Mutating an antibody Fv against ThiS

The target is the sulfur carrier protein ThiS from Fusobacteriota: MAVTINGLIEKNVIGKTIEELINMKKLEKKSLIVEYNYNILKKENWDSTIIDDKDNIELLNFVGGG

The starting Fv, numbered sequentially along each chain, is: VH: EVQLQQSGPELVKPGASVKMSCKASGYDFEDHRIHWNKQSHGKSLEWIGYILPIIDKTGYNHKFKGKATLTVDKSSSTAYMDVRTLTSEDSAVYYCGRGEGDAIAYWGQGTTLTVSS VL: DVLMTQTPLSLPVSLGDQASISCRSSQTLLSLAGNNLLEWYLQKPGQSPKLLIYKASNRASGVPDRFSGSGSGTDFTLKISRVEAEDLGVYYCFQQVHSPYTFGGGTKLEIK

The predicted pose of the binder on its target:
């Protein structure tokens, strides 16, 4: 059973929401982009998306040019 | 419906550059990777790279680094590929495709590039 | 680079036949998360490729159930239970585990 985050195996995250994961890693949310299983996961869905076995997550931080 | 409309055929001289386009509609352009693939006449497909429009993140096949450059214009929902220093080996049909999960679920119709003296 | 070897290169069939196409990879296509990231595409003459199967065995939306994918690791198979005329064309396997992503050389499904 494995979840990959940014290309690395991550343990003890199955059953947590994406928002809980972000909080655990103490990531700044304003410039954070989440790719959940290769699709962008919008912020309104972070608290309702539960991490499951075989998930791949990319936590992408950009310096926003608007 | 998801559509990818690619620019028309190109006939160019060796040594030149070409910039081809892939206009997307029917979905939120920023949210999906755009892949580019090359198919020389009568041959298999070769993956060039992808771009993730929301942050302009790219990943390239090492064989195409320095040869192809992937960009997007978010305001027009258009992806571009610039192919430089053209030779006859660059003659091919080039496809853009929209990522869906871990697959390329939607493909443009292709742009034919002919490099001829 | 991961080499993707398809067999046969050409597969002549009669309409209604069962068809089987093999794809073997030089490296495992099992991702660190445990997914077999192998896809099958069909390219009909003069058309762009169309996705048939993803993650080795899942049919893409709109793909008839006569198509089935199987396999894991380095050995994968696409089966067509009853070939129809619209199934003719070139089939490609594709891996998305190891950069650069690579296609197989193709298997042409054609009429005997």
């Amino acid at each position: 059973m494995a979840v990959t985050i940014n290309g690395l195996i991550e343990k003890n995250v199955i059953g947590k929401t994406i928002e809980e994961l972000i909080n655990m890693k103490k990531l700044e949310k304003k410039s954070l982009i989440v790719e959940y299983n290769y699709n962008i996961l919008k912020k309104e869905n972070w608290d309702s998306t539960i991490i499951d076995d075989k998930d791949n997550i990319e936590l992408l931080n950009f310096v926003g040019g608007g | 419906e998801v559509q990818l409309q690619q620019s028309g055929p190109e006939l160019v001289k060796p040594g030149a550059s070409v910039k081809m386009s892939c206009k997307a509609s029917g979905y939120d352009f920023e949210d999906h990777r755009i892949h580019w693939n090359k198919q020389s006449h009568g041959k298999s497909l070769e993956w060039i790279g992808y771009i993730l429009p929301i942050i302009d993140k790219t990943g390239y096949n090492h064989k195409f680094k320095g040869k192809a450059t992937l960009t997007v214009d978010k305001s027009s929902s258009t992806a571009y590929m610039d192919v430089r220093t053209l030779t006859s080996e660059d003659s091919a049909v080039y496809y853009c495709g929209r990522g869906e999960g871990d697959a390329i679920a939607y493909w443009g119709q292709g742009t034919t590039l002919t490099v001829s003296s | 680079d991961v080499l993707m070897t398809q067999t046969p290169l050409s597969l002549p069939v009669s309409l209604g036949d069962q068809a089987s196409i093999s794809c073997r990879s030089s490296q495992t296509l099992l991702s660190l998360a445990g997914n077999n990231l192998l896809e099958w595409y069909l390219q009909k003459p003069g058309q762009s490729p169309k996705l048939l199967i993803y993650k080795a065995s899942n049919r893409a939306s709109g793909v008839p159930d006569r198509f089935s994918g199987s396999g894991s690791g380095t050995d994968f198979t696409l089966k067509i239970s009853r070939v129809e005329a619209e199934d003719l064309g070139v089939y490609y396997c594709f891996q998305q585990v190891h950069s650069p992503y690579t296609f197989g050389g193709g298997t042409k499904l054609e009429i005997k």

All structures and binding outcomes here are computed predictions, not measurements.

Heavy I34->M + heavy D102->N appears neutral for predicted binding, so the starting design remains the reference. Neither residue at heavy 34 steadily touches the target. In CDR-H3, N102 packs against target Y38 as D102 did, suggesting that this contact needs no charge.

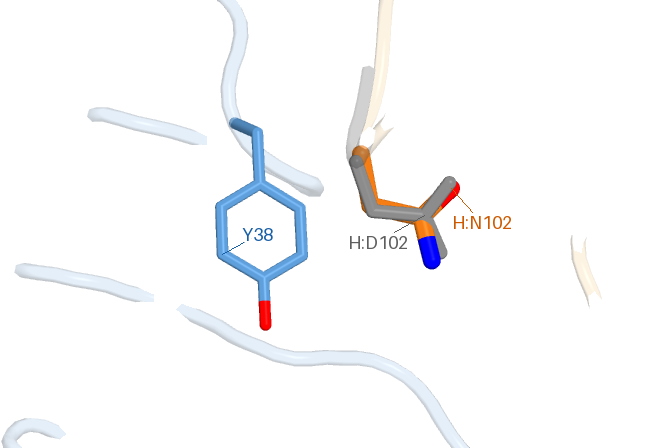
Heavy D102->N beside target Y38, with the old side chain gray, the new one orange and target residues blue. These views use one predicted model apiece and draw its polar contacts as dashes; the text goes by what most predictions agree on, which may be fewer bonds.

The light A33->T mutant has lower predicted affinity than the reference and is dropped. The CDR-L1 alanine rests against target K54, and threonine keeps that contact while adding target T4. The contacts don't explain the loss.

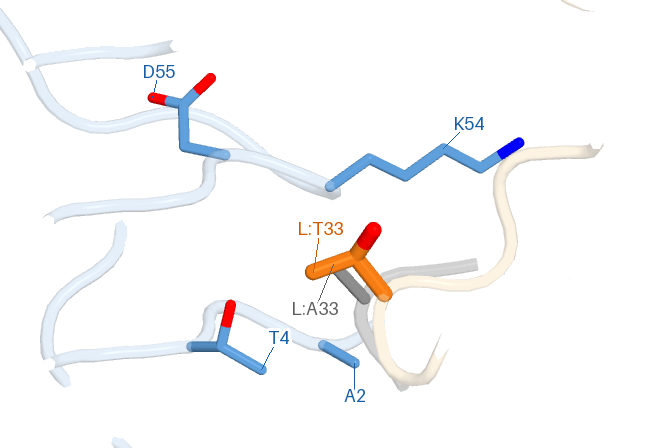
Light A33->T with target A2, T4, K54 and D55.

Heavy D31->G + heavy R33->L + light L32->R is expected to bind far more weakly, and the model cannot place it reliably. In the reference, two of these residues form CDR-H1 salt bridges, heavy D31 to target K42 and heavy R33 to target E35, while light L32 only grazes the target's N-terminal stretch. Removing both charges is a plausible cause, though the three mutations can't be separated.

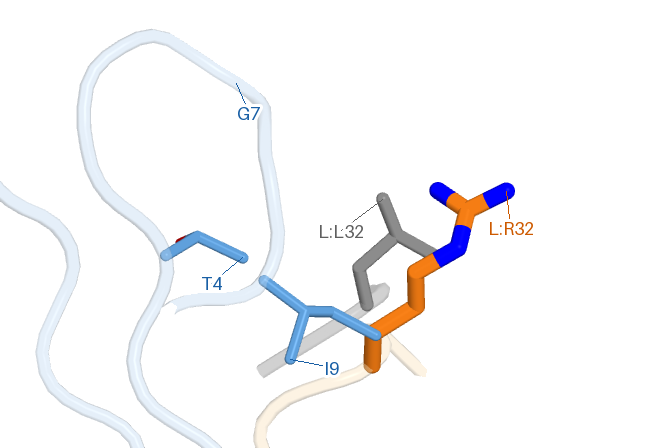
Light L32->R, laid onto the reference pose, near target T4, G7 and I9.

Light N35->S appears to compromise predicted binding. The asparagine packs against target K54 and hydrogen bonds to its backbone. Serine hardly reaches that residue, so it is probably too short for the job.

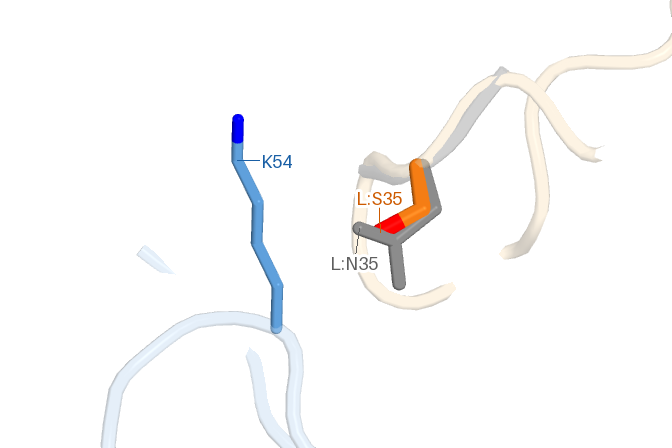
Light N35->S beside target K54.

Predicted affinity also falls with heavy G101->M. The glycine's backbone hydrogen bonds to target N39, whereas methionine only brushes target N37 and N39. A bulky side chain may keep CDR-H3 from approaching closely enough.

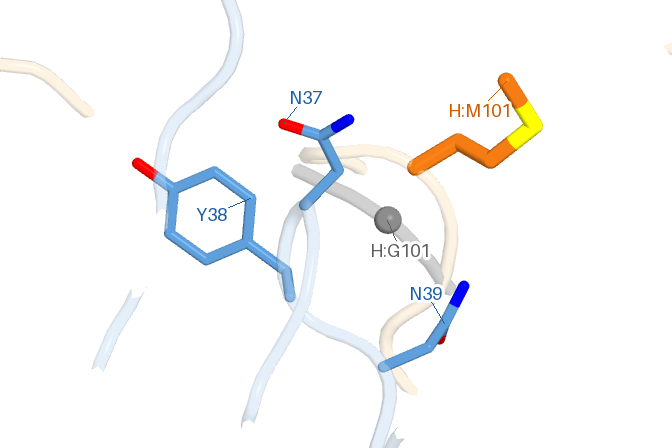
Heavy G101->M with target N37, Y38 and N39.

Heavy D31->S + heavy I54->S + light G34->A is modelled as a far weaker binder, with no dependable pose. Heavy D31 had paired with target K42 and held target I40 through packing and a backbone hydrogen bond. Heavy I54, in CDR-H2, had covered target I33 and I40, and light G34 only skimmed target K54. Small, polar serines likely replace neither the charge nor the hydrophobic surface.

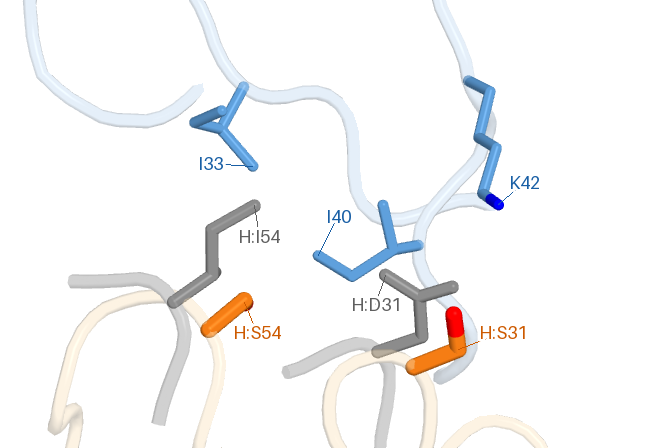
Heavy D31->S and heavy I54->S with target I33, I40 and K42.

In the predictions, heavy R33->I + light L32->N + light N35->Q severely compromises binding and leaves the pose uncertain. Isoleucine cannot form the salt bridge to target E35, and the longer glutamine may misplace the amide that bonded to the target K54 backbone. Light L32 had little contact to lose.

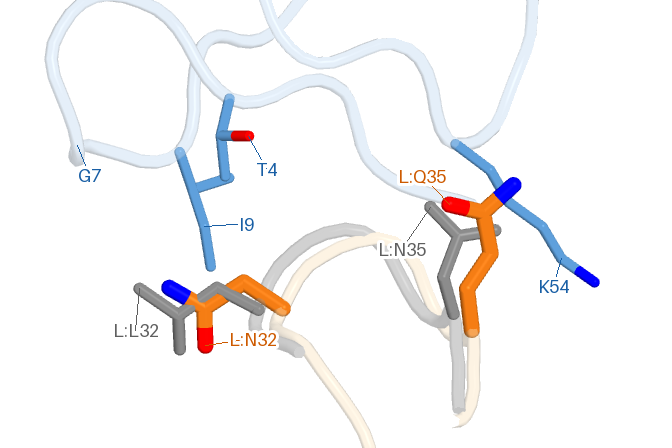
Light L32->N and light N35->Q, laid onto the reference pose, with target T4, G7, I9 and K54.

The heavy K57->R + heavy E100->Y + heavy D102->N mutant has reduced computed affinity. Locally little changes: heavy 57 still grazes target L60, heavy 100 grazes target N39, and heavy 102 lies against target Y38. Heavy D31, however, loses its backbone hydrogen bond to target I40, so the cost may be indirect.

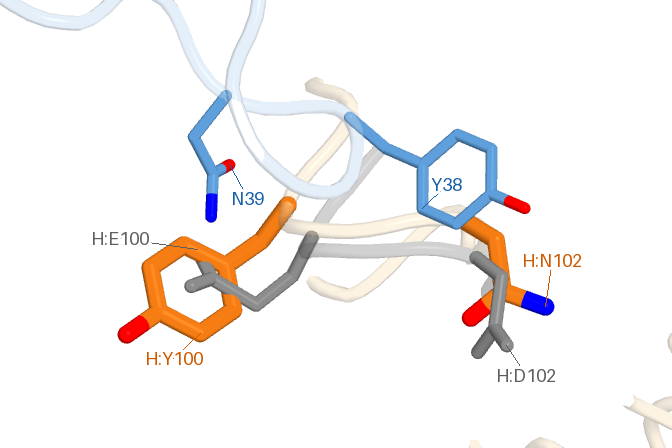
Heavy D102->N and heavy E100->Y with target Y38 and N39.

Heavy I34->M + heavy G99->A + light A33->E is predicted to bind more tightly and becomes the reference. Neither heavy position makes steady contact, before or after. Where light A33 touched only target K54, glutamate also packs against target T4 and N56 and hydrogen bonds to target T4 and Y38. Its reach and carboxylate plausibly supply what threonine could not, although the heavy mutations may contribute by shaping the loops. The gain comes despite losing the heavy D31 backbone bond and heavy I54 packing at target I40, along with light N35 packing at target K54.

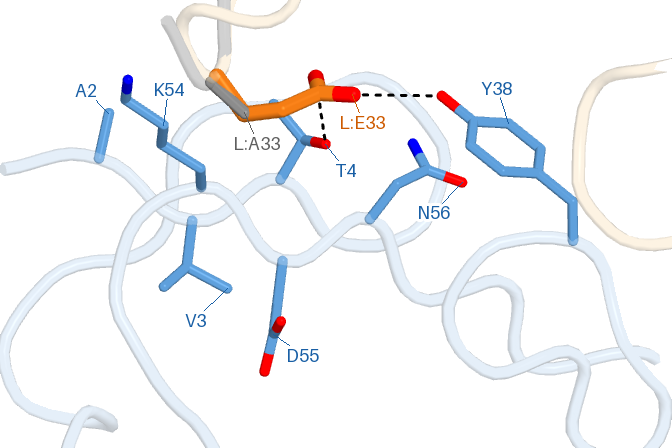
Light A33->E among target A2, V3, T4, Y38, K54, D55 and N56.

Heavy L52->M appears to boost predicted binding and is carried forward into a new reference. Leucine was packing against target I40, while the longer, unbranched methionine lies against target E35 and L60. Heavy D31 and I54 recover their lost contacts with target I40, and heavy H32 gains a hydrogen bond to target N39. The flexible side chain may let the neighboring loops settle better.

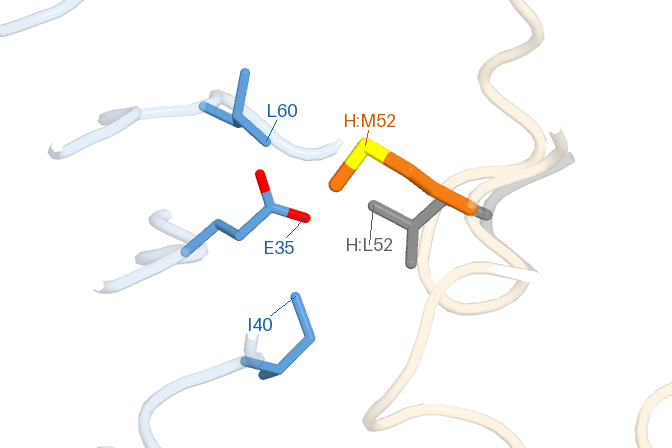
Heavy L52->M with target E35, I40 and L60.

Predicted affinity drops sharply with heavy D31->G. The backbone hydrogen bond to target I40 survives, but the salt bridge to target K42 is gone. This single mutation argues that the carboxylate matters greatly, though glycine may also loosen the loop.

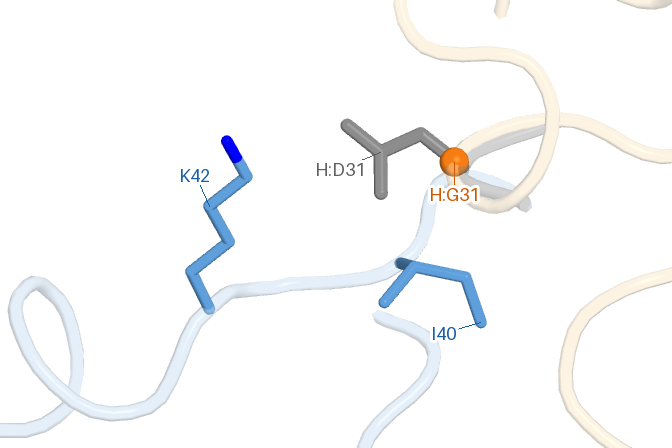
Heavy D31->G with target I40 and K42.

Heavy R33->Q + heavy E100->Y is expected to be far weaker than the reference, and no convincing pose emerges. By now heavy R33 packs against target Y38 as well as pairing with target E35, and heavy E100 hydrogen bonds to target N39. Glutamine lacks arginine's charge and reach, and tyrosine may fit poorly, so either could be responsible.

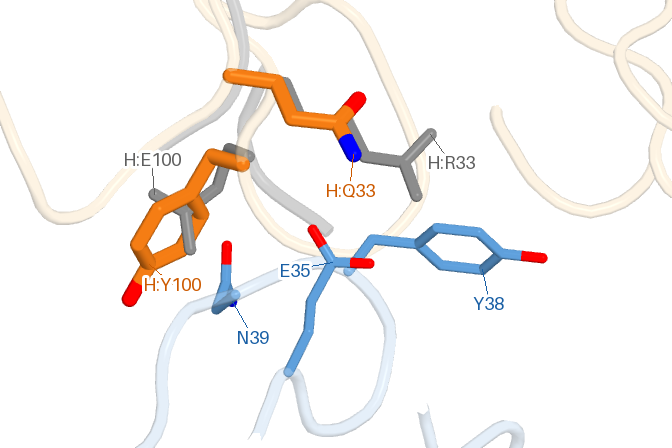
Heavy R33->Q and heavy E100->Y, laid onto the reference pose, with target E35, Y38 and N39.

Heavy D102->N + light L37->Y improves predicted binding and becomes the reference. Heavy 102 stays against target Y38, and light Y37 now packs against that ring, which leucine hardly reached. Light E33 adds target V3, while light N35 loses packing it had regained against target K54. Since heavy D102->N was part of a neutral pair earlier, the new aromatic contact is the likelier source of the gain.

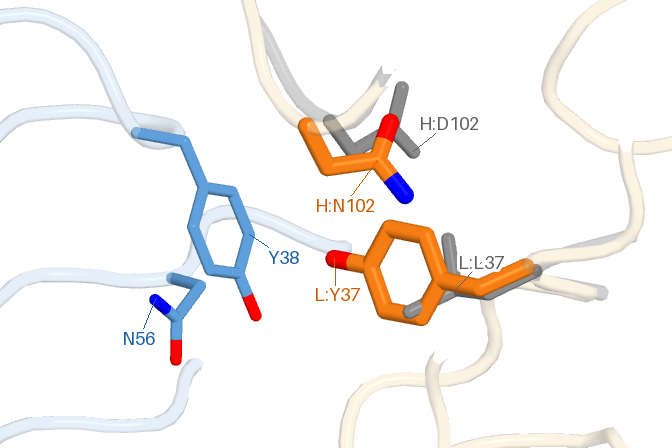
Heavy D102->N and light L37->Y with target Y38 and N56.

The heavy H32->S + heavy R33->Y + heavy E100->H mutant loses predicted affinity. Heavy 32 and 100 both give up hydrogen bonds to target N39. Heavy Y33 packs against target E35 and Y38 and hydrogen bonds to the glutamate, whose salt bridge passes to heavy K57. Light Y37 gains a hydrogen bond to target Y38, but heavy M52 shifts to target I40, and both it and heavy I55 leave target L60. The new contacts seem not to repay the losses.

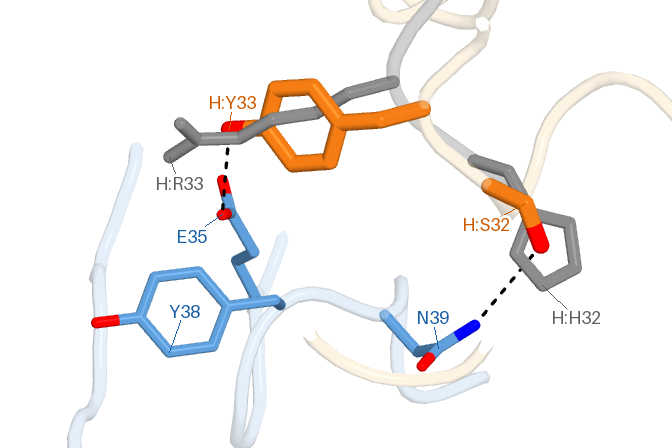
Heavy R33->Y and heavy H32->S with target E35, Y38 and N39.

Heavy D31->S + light L32->Y + light E33->D is modelled as binding far more weakly, without a trustworthy pose. Losing the salt bridge to target K42 could suffice, judging by heavy D31->G. Aspartate may also be too short to keep light E33's hydrogen bond to target T4, and the effect of enlarging the peripheral light L32 is unclear.

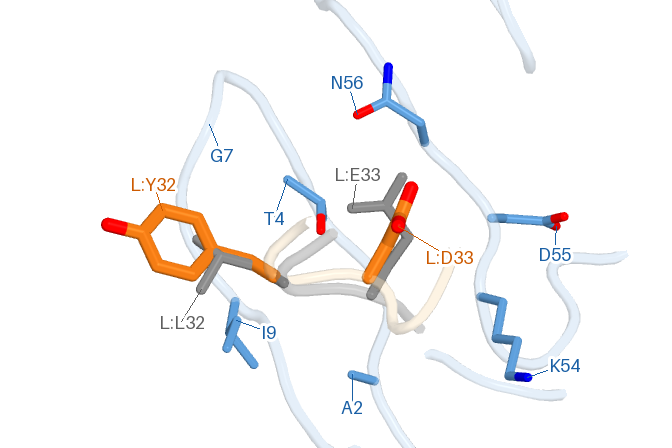
Light E33->D and light L32->Y with target A2, T4, G7, I9, K54, D55 and N56.

Heavy R33->N appears to compromise predicted binding severely, leaving no reliable pose. A short, neutral asparagine cannot form the salt bridge to target E35 and probably misses target Y38 too. Because this mutation stands alone, it suggests that losing the arginine could also explain the earlier leucine, isoleucine and glutamine mutants.

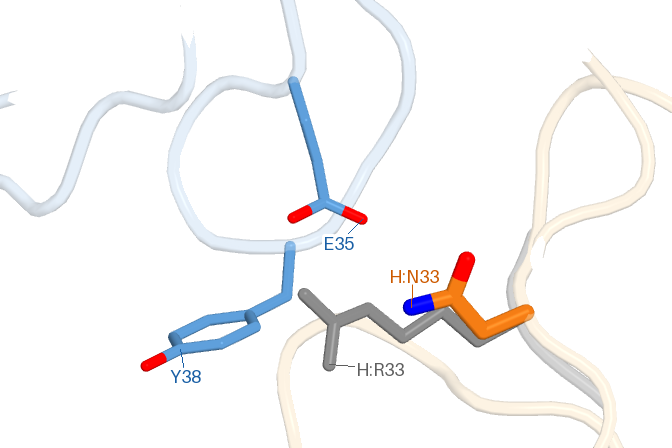
Heavy R33->N, laid onto the reference pose, with target E35 and Y38.

The best design carries heavy I34->M + L52->M + G99->A + D102->N and light A33->E + L37->Y. Its interface is confidently modelled, and its predicted binding is far better than the start's: VH: EVQLQQSGPELVKPGASVKMSCKASGYDFEDHRMHWNKQSHGKSLEWIGYIMPIIDKTGYNHKFKGKATLTVDKSSSTAYMDVRTLTSEDSAVYYCGRAEGNAIAYWGQGTTLTVSS VL: DVLMTQTPLSLPVSLGDQASISCRSSQTLLSLEGNNYLEWYLQKPGQSPKLLIYKASNRASGVPDRFSGSGSGTDFTLKISRVEAEDLGVYYCFQQVHSPYTFGGGTKLEIK

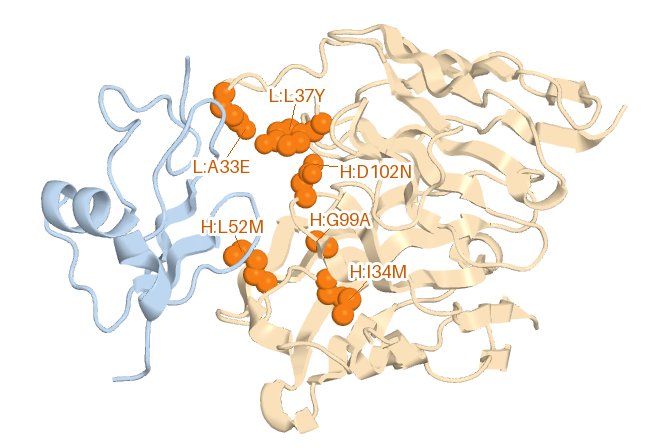
The final complex, with the target pale blue, the binder pale orange and side chains that differ from the start as orange spheres.

Above all, the predictions favor two charge pairs: an aspartate at heavy 31 for target K42, which heavy D28 also engages, and an arginine at heavy 33 for target E35. Beside them, they favor a flexible methionine at heavy 52, with heavy I54 and I55 covering the hydrophobic target residues I33, I40, L60 and F62. Target N39 is served by hydrogen bonds from heavy H32, E100 and the backbone of G101. Target Y38 seems to welcome an aromatic partner at light 37, with either aspartate or asparagine at heavy 102. In CDR-L1, the favored residues are a glutamate at light 33 reaching target T4 and an asparagine at light 35 for the target K54 backbone.

The predictions disfavor neutralizing heavy 31 or 33, putting bulk at heavy 101, shortening light 35, or placing threonine at light 33.